# Changes to a nanobody against an Oceanotoga ABC transport ATP-binding protein

The target was the ABC transport system ATP-binding protein/lipoprotein-releasing system ATP-binding protein from Oceanotoga.

Target sequence: MMTETILKVKNLNFAYKKNIILKNINVHFQENQLYSIYGPSGSGKSTLLYLLGGLIKDKNKNIIKKDNLKVGFLFQTHNLIKELSIYENIKISQLIKNEDDDEKIYELLKEMGIYHIKNNYPDQISGGEAQRVSFIRTLIADTKIILCDEPTASLDTKNKEIIYNIISQYKKNKLIIIATHDENVKKYSDKTFNLIDGNLEEGG

Starting nanobody, numbered sequentially: QVQLQESGGGLVQAGGSLRLSCAASGNTFSLDAMGWYRQAPGKEREFVAGIRDTTTRYADSVKGRFTISRDNAKNTVYLQMNSLKPEDTAVYYCAAVEGITLKTYWGQGTQVTVSS

This is the structural model for those sequences.
């Protein structure tokens, strides 16, 4: 099953003034893949992800994205709206749709084992449930490139494995990249890179 | 940081019309979609209408009566509300959603009261 390269990085360097963060990064990311970028805190993982996702401007145009595909983020801390139910938190992501997607929302909630909380509010659910809701929001927003910045760092071991397993099941027709210092991500990754002192290297 | 300011609410008789405005200010370049929610006394906040580029979406209860539009030059979204009913009485909130992060901003709300 041949996959297509949808995100290319060529000779990417990045620094905050004198503090060099990323050093001559070259990498191709393909569709239908779950990649991980493994490294310690402060290695530049979030900086790389934010450049790939457009949260930090790629001034020299070292990053080439196929067909202007939509990017979405899953962060360590969820940004759910306390005044809205879980259902409405997901539905607000559908502001970009011209069709009724209620059936898709219910389907995803069931697939992720959280249909029973759809009428709850963010202060009534667990952190693991909240991360599943946040992931559903990225899927509903029709994103094709999903960038996860330490998506499990605030979760216990059981919920970390649940989240990794769920994310891995949705890589079809998508690019998913998880940046983390958690070695357990490797079990769920099609390919792992190590980011060490600003250098991106293939892992095992 | 994005700030949203609603205007145009007020008291109107049933069958009447009202036009709400929501001006966005601050770092608005990241906003992808804007929309309207409402909250009636004793009820939960509910979706009314949304817009992204030229694509619009409406709650079933307002289809055919309300029209959402956007003026990108002014960073302002509008809700034209026709054939108003007493059940449309609510505080109307403007919402804006960032396309990449899905961060959502809210306005302070504007009161719409429809008398019978």
């Amino acid at each position: 099953m041949m996959t297509e390269t949808i995100l290319k990085v060529k000779n990417l360097n990045f620094a905050y003034k004198k503090n060099i963060i990323l050093k001559n990064i070259n990498v191709h990311f393909q569709e239908n893949q779950l990649y991980s970028i493994y490294g310690p805190s402060g290695s530049g993982k979030s900086t790389l992800l934010y450049l790939l996702g457009g949260l930090i401007k790629d001034k020299n145009k070292n990053i080439i994205k196929k067909d202007n595909l939509k990017v979405g983020f899953l962060f360590q801390t969820h940004n759910l709206i306390k005044e809205l139910s879980i259902y409405e938190n997901i539905k607000i992501s559908q502001l970009i749709k011209n069709e009724d997607d209620d059936e898709k929302i219910y389907e995803l909630l069931k697939e992720m084992g959280i249909y029973h909380i759809k009428n709850n509010y963010p202060d009534q659910i667990s952190g693991g449930e909240a991360q599943r809701v946040s992931f559903i929001r990225t899927l509903i927003a029709d994103t094709k490139i999903i960038l996860c910045d330490e998506p499990t760092a605030s979760l216990d071991t059981k919920n970390k494995e649940i989240i990794y397993n769920i994310i891995s099941q949705y890589k079809k027709n998508k690019l998913i990249i998880i940046a983390t210092h958690d070695e357990n991500v490797k079990k769920y990754s099609d390919k792992t890179f190590n980011l060490i002192d600003g250098n991106l290297e293939e892992g095992g | 940081q994005v700030q949203l300011q609603e205007s145009g609410g007020g008291l109107v008789q049933a069958g009447g019309s009202l036009r709400l405005s929501c001006a966005a200010s601050g770092n608005t370049f990241s906003l992808d979609a804007m929309g309207w929610y409402r909250q009636a006394p004793g009820k939960e906040r509910e979706f009314v209408a949304g817009i992204r580029d030229t694509t619009t979406r409406y709650a079933d209860s307002v289809k055919g009566r309300f029209t959402i539009s956007r003026d990108n030059a002014k960073n302002t979204v509008y809700l034209q509300m026709n054939s108003l009913k007493p059940e449309d009485t609510a505080v109307y909130y403007c919402a804006a959603v960032e396309g990449i992060t899905l961060k959502t901003y809210w306005g302070q709300g504007t009161q719409v009261t429809v008398s019978s």

All structures and binding effects described here were computed, not measured.

## L102W

I'd call L102W a heavy loser for predicted binding. In the binder's CDR3, Leu102 had nestled against target Arg137, Thr138 and Ala141, its backbone hydrogen-bonded to Arg137. The tryptophan candidate could not be placed reliably, perhaps because the indole was too bulky for that site.

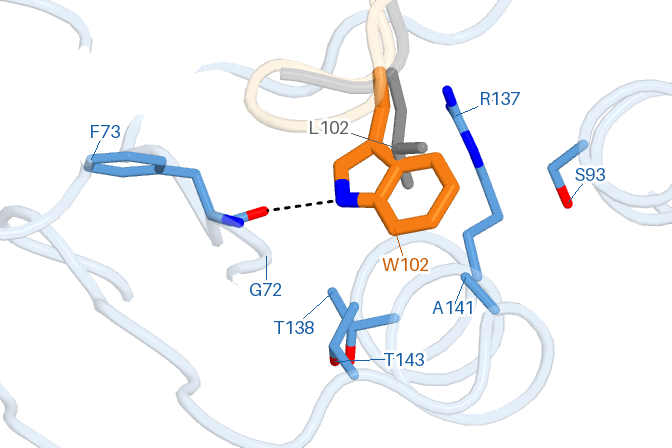
L102W near target Arg137, Thr138 and Ala141, with the old side chain gray, the new one orange and target residues blue. The close-ups each come from a single predicted structure, whose polar contacts are dashed; a bond that most other predictions lack is treated as absent in the text.

## R57N

Against the target, the R57N candidate was predicted to perform far better than the starting design. In CDR2, Arg57 had only grazed target Gln94 and Glu99, whereas Asn57 lay against target Asn98 and hydrogen-bonded to its backbone, a job that suits a short amide. Binder Arg45 also gained a salt bridge to target Glu88. The change was kept.

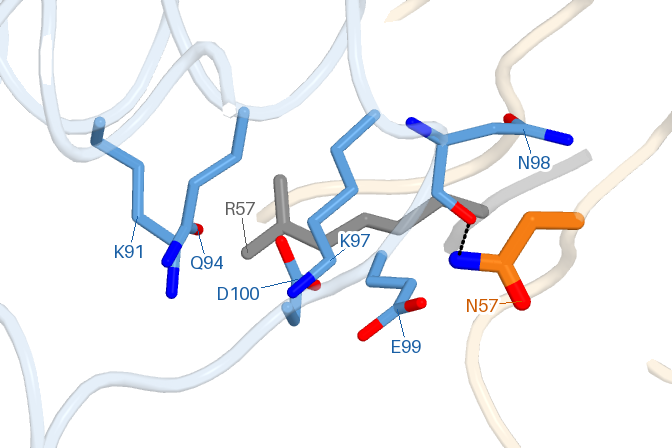
R57N near target Gln94, Asn98 and Glu99.

## D32Y/T55N/N57D

Relative to the best design so far, D32Y/T55N/N57D sharply lowered predicted affinity. Binder Asp32 had formed a salt bridge with target Lys70, while Thr55 and Asn57 had hydrogen-bonded to target Asn98. No dependable pose emerged. Aspartate cannot donate a hydrogen bond as asparagine does, but any of the three changes could have been responsible.

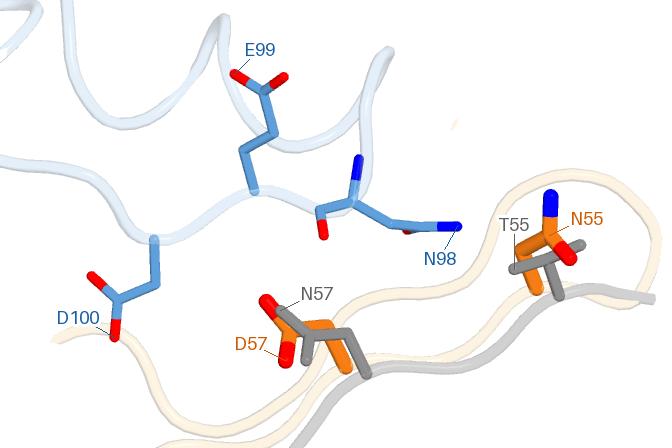
N57D and T55N near target Asn98, Glu99 and Asp100.

## R52N/I100V/K103I

My reading of the prediction is that R52N/I100V/K103I greatly strengthened binding. Binder Asn52 preserved the hydrogen bond to the target's Ile96 backbone without arginine's positive charge beside target Lys70, plausibly relieving repulsion. Val100 retained the backbone pairing with target Phe73, and Ile103 touched target Asn79 as lysine had. All three were carried forward, their separate contributions unresolved.

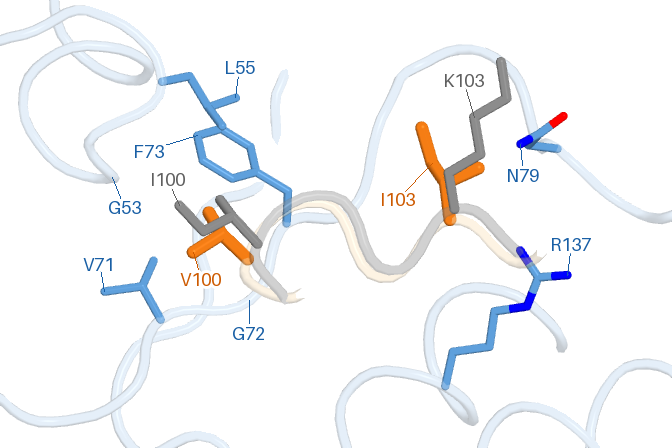
I100V and K103I near target Leu55, Phe73 and Asn79.

## F29L/V97M/T101I/L102M

According to the prediction, F29L/V97M/T101I/L102M bound far worse than the best design so far. Binder Phe29 and Thr101 had rested on target Leu55, Val97 on target Ile92, Leu95 and Ile96, and Leu102 on target Gly72, Thr138 and Ala141. The replacements were all hydrophobic yet gave no trustworthy pose, suggesting that shape mattered too.

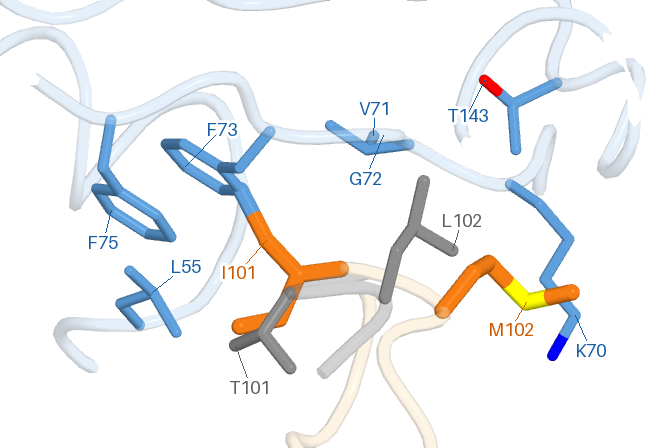
L102M and T101I near target Leu55, Gly72 and Phe75.

## D32E

I'd call D32E a loser for predicted binding, by a wide margin. Binder Asp32 by now only brushed target Ile96; the longer glutamate packed against it and reached target Lys70 for a salt bridge. Elsewhere, binder Phe29, Arg45 and Thr104 lost interactions with target Leu55, Glu88 and Arg137, respectively, which may have outweighed the local gain.

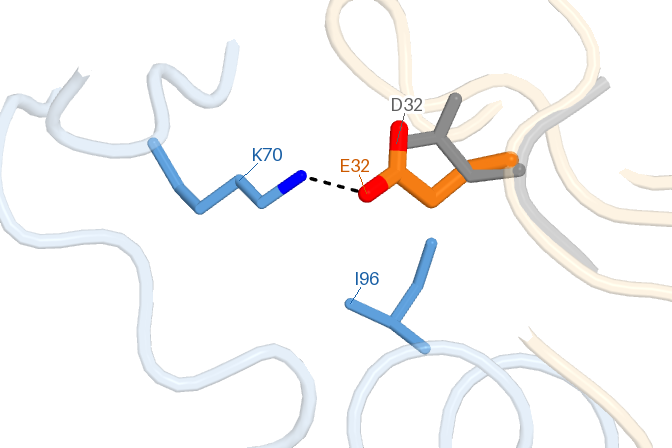
D32E near target Lys70 and Ile96.

## A33W/T55S/A96F/L102N

The A33W/T55S/A96F/L102N candidate performed far worse in the prediction than the best design so far. Binder Trp33 added contact with target Ile92, Ser55 still bonded to target Asn98, and Phe96 found no lasting partner. Polar Asn102 touched target Arg137 but gave up leucine's packing, and binder Asn57 lost its bond to the target backbone. Either loss could have contributed.

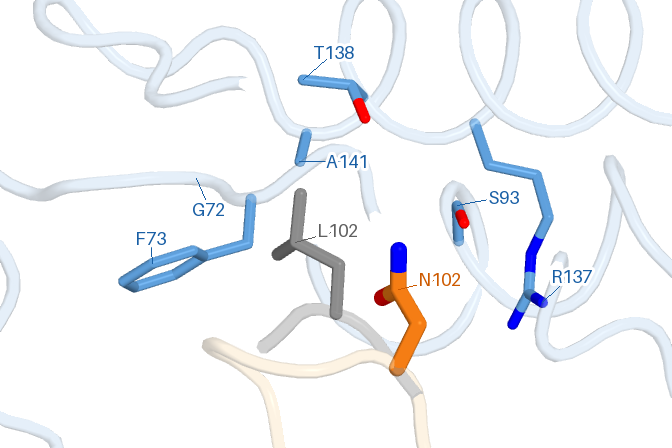
L102N near target Gly72, Arg137, Thr138 and Ala141.

## N52K/V100G/I103K

With the best design so far as the baseline, N52K/V100G/I103K greatly lowered modelled affinity. Binder Lys52 put positive charge back beside target Lys70, and Lys103 scarcely reached target Asn79. Gly100 lost valine's packing but paired with the backbones of target Val71 and Phe73. I suspect the repulsion, although this candidate did not isolate it.

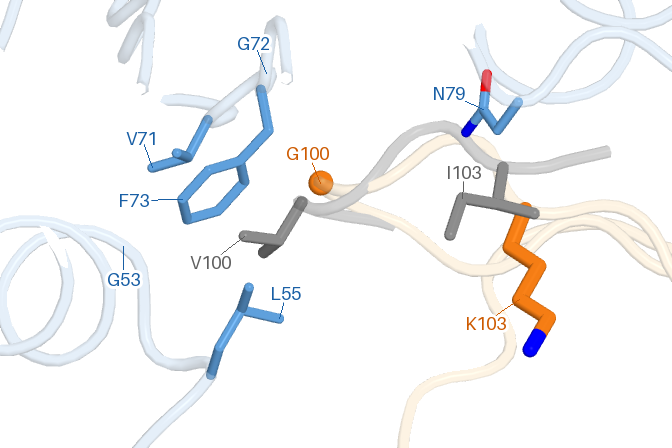
V100G and I103K near target Val71, Phe73 and Asn79.

## S30R/D32E/T55G/T104A

My guess from the prediction is that S30R/D32E/T55G/T104A strengthened binding. Binder Arg30 lay on target Leu55, which serine had not reached, while Phe29 lost that contact. Glu32 bridged to target Lys70, Gly55 kept only the backbone bond to target Asn98, and Ala104 surrendered threonine's bond to target Arg137.

All four changes were kept. Since D32E alone had done badly, its companions apparently offset or removed its cost; this time the salt bridge from binder Arg45 to target Glu88 survived.

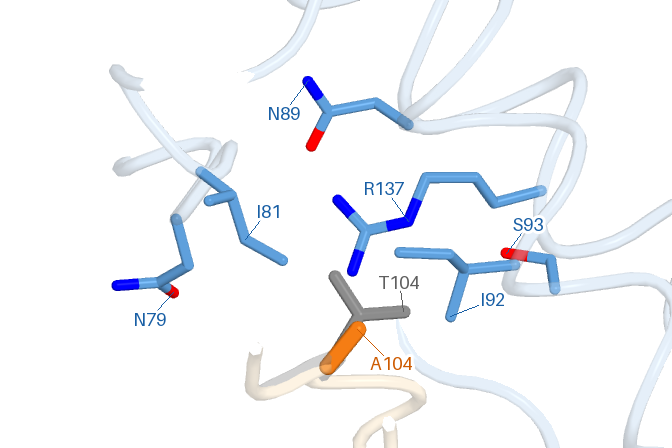
T104A near target Ile81, Ile92 and Arg137.

## R30I/N52K/G55K/V100I

The prediction had R30I/N52K/G55K/V100I binding far worse than the best design so far. Binder Ile30 let go of target Leu55, Lys55 lost the bond to target Asn98, and Lys52 again sat near the like charge of target Lys70. Ile100 still packed against target Phe73 but without the backbone pairing. The whole pose moved, making blame hard to assign.

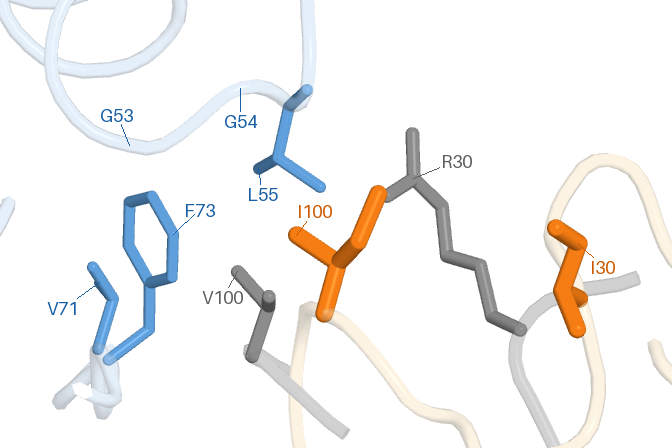
V100I and R30I near target Gly54, Leu55 and Phe73.

## R30W/A96F/E98F

I'd call R30W/A96F/E98F a loser for predicted binding. Binder Trp30 kept arginine's contact with target Leu55 and added target Gly54. Neither phenylalanine engaged the target steadily, but the residues they replaced had made little or no contact either. The contacts did not explain the decline.

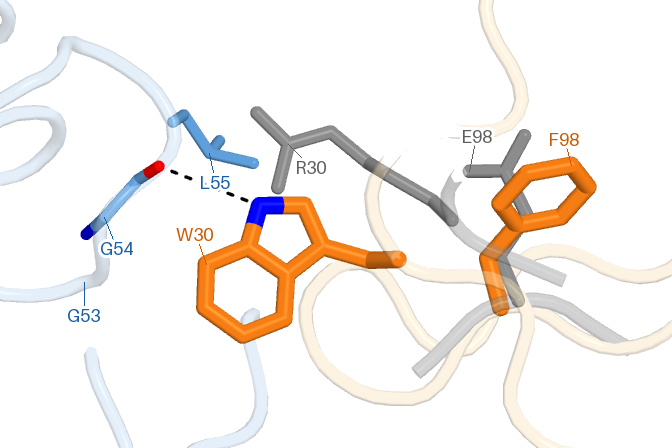
R30W and E98F near target Gly53, Gly54 and Leu55.

## E32V/G50N/G55T/T56Y

Against the target, E32V/G50N/G55T/T56Y was computed to perform far worse than the best design so far. Binder Asn50 gained a hydrogen bond to the target's Leu95 backbone and Thr55 bonded to target Asn98, while Tyr56 made no stable contact. Val32 could not keep the salt bridge to target Lys70, a plausible but unproven cause.

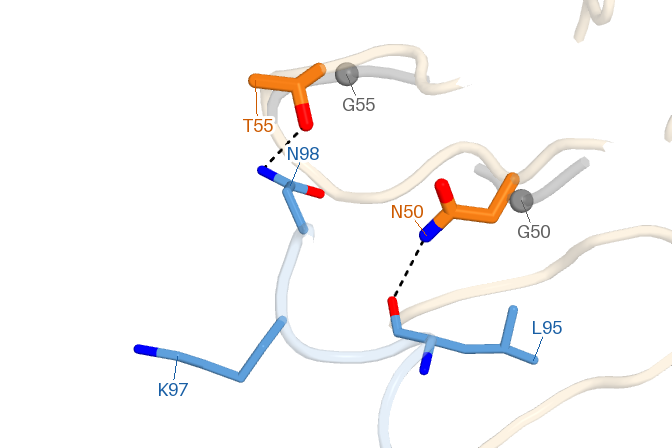
G50N and G55T near target Leu95, Lys97 and Asn98.

## A33P/M34L/T56Q

Compared with the best design so far, A33P/M34L/T56Q lowered expected affinity. Binder Pro33 and Leu34 reproduced the old contacts, and the Gln56 backbone gained a bond to target Asn98. However, binder Glu32 lost both target Lys70 and Ile96, possibly because the neighbouring proline constrained CDR1.

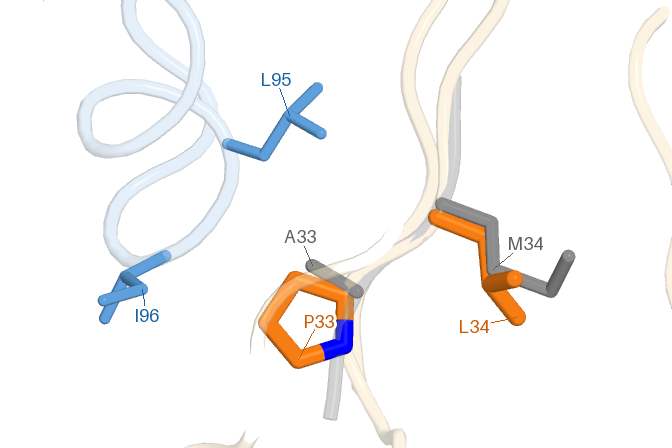
A33P and M34L near target Leu95 and Ile96.

## G35F

My reading is that G35F greatly weakened predicted binding. Binder Gly35 had hardly met target Leu95. The new ring packed against that leucine, but the pose shifted and binder Ala33 and Tyr37 lost their hold on it. Glycine probably left room that the target helix needed.

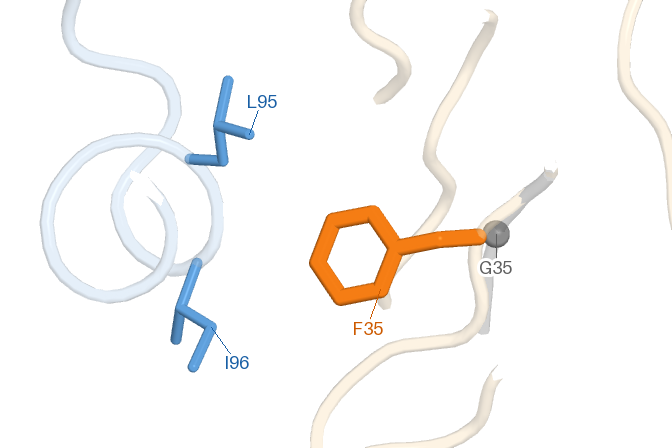
G35F near target Leu95 and Ile96, with the old binder laid onto the new pose.

## V100I

According to the prediction, V100I bound about as well as the best design so far. Both side chains packed against target Leu55 and Phe73, with the same backbone bond to Phe73. The extra carbon seemed to add nothing, and valine stayed.

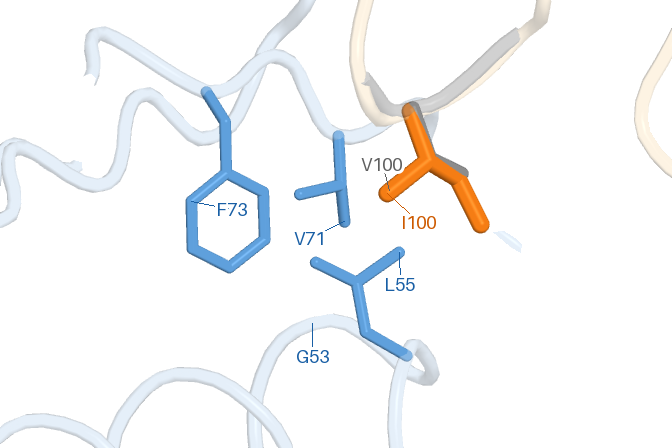
V100I near target Leu55 and Phe73.

## V100G

I'd call V100G roughly neutral for predicted binding. Glycine lost the side-chain packing but kept the backbone bond to target Phe73 and added one to target Val71, perhaps in compensation. That pointed to one or both lysines as the trouble in N52K/V100G/I103K, though the background differed. Valine again stayed.

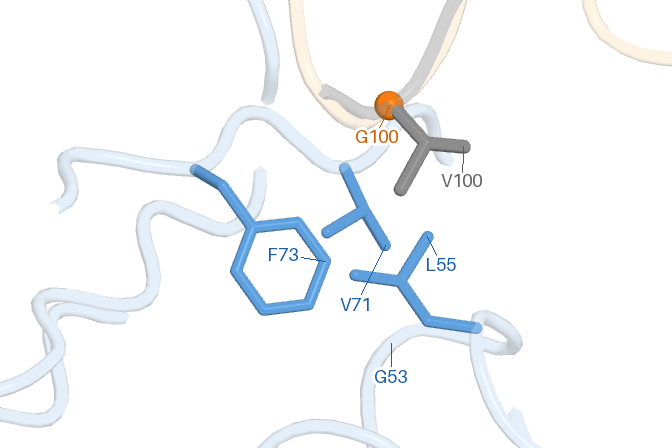
V100G near target Leu55, Val71 and Phe73.

## N52E

The N52E candidate was predicted to perform worse than the best design so far. Binder Glu52 leaned on target Ile96 but lost asparagine's bond to that backbone and its contact with target Asn98. Avoiding positive charge here was apparently not enough; a neutral hydrogen-bond donor seemed to fit best.

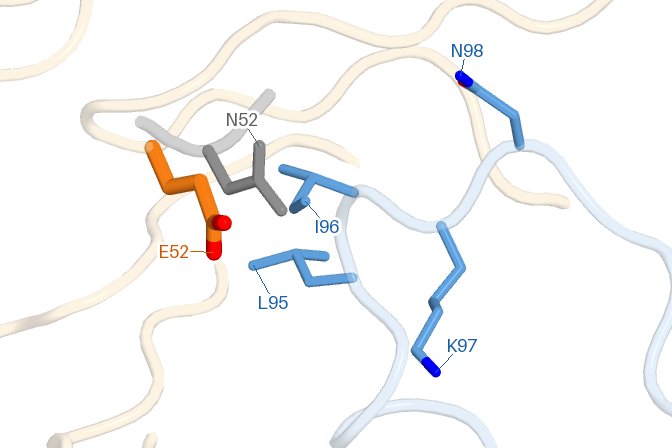
N52E near target Ile96 and Asn98.

## R30V/A33L/N52G/E98L

Taking the best design so far as the baseline, R30V/A33L/N52G/E98L sharply lowered computed affinity. Binder Val30 lost target Leu55, Gly52 lost the bond to target Ile96, and Leu98 had no steady partner. Leu33 still touched target Leu95 and Ile96, but the pose moved and binder Tyr37 came off that helix. Extra bulk at position 33 may have contributed.

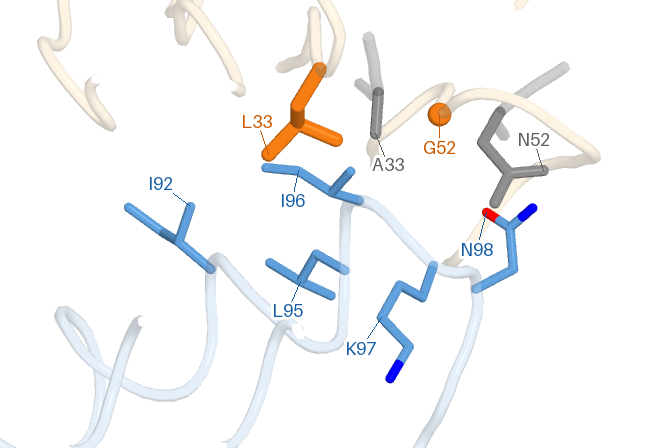
A33L and N52G near target Ile92, Leu95 and Ile96.

## The design carrying S30R/D32E/R52N/T55G/R57N/I100V/K103I/T104A

The best design overall had a confidently modelled interface and was predicted to bind far better than the start.

Final sequence: QVQLQESGGGLVQAGGSLRLSCAASGNTFRLEAMGWYRQAPGKEREFVAGINDTGTNYADSVKGRFTISRDNAKNTVYLQMNSLKPEDTAVYYCAAVEGVTLIAYWGQGTQVTVSS

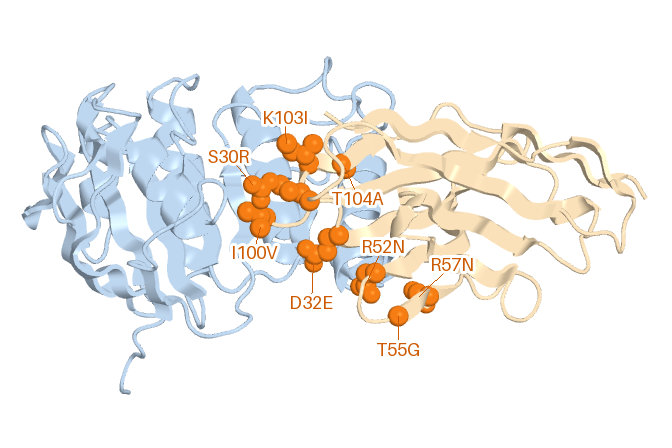
The final complex, with the target pale blue, the binder pale orange and side chains that differ from the start as orange spheres.

## What this target wants from a binder

The predictions favored hydrophobic cover for the target's Ile92, Leu95 and Ile96, supplied by binder Ala33, Tyr37, Ala95, Val97 and Trp106, with glycine at 35 apparently leaving room. In CDR3 they favored leucine at 102, against target Gly72, Thr138 and Ala141, and backbone pairing with target Phe73 at 100, where valine, isoleucine and glycine served about equally.

Around that core, they favored asparagines at binder 52 and 57, bonding to the backbones of target Ile96 and Asn98; R57N was the only gain traced to a single change. The best design also paired binder Glu32 with target Lys70, Arg45 with target Glu88, and Arg30 with target Leu55, though Glu32 was favored only alongside other changes.

The predictions argued against tryptophan at binder 102, phenylalanine at 35 and glutamate at 52. Less certainly, because the evidence came from combined changes, they also disfavored positive charge at 52 and bulk or proline at 33.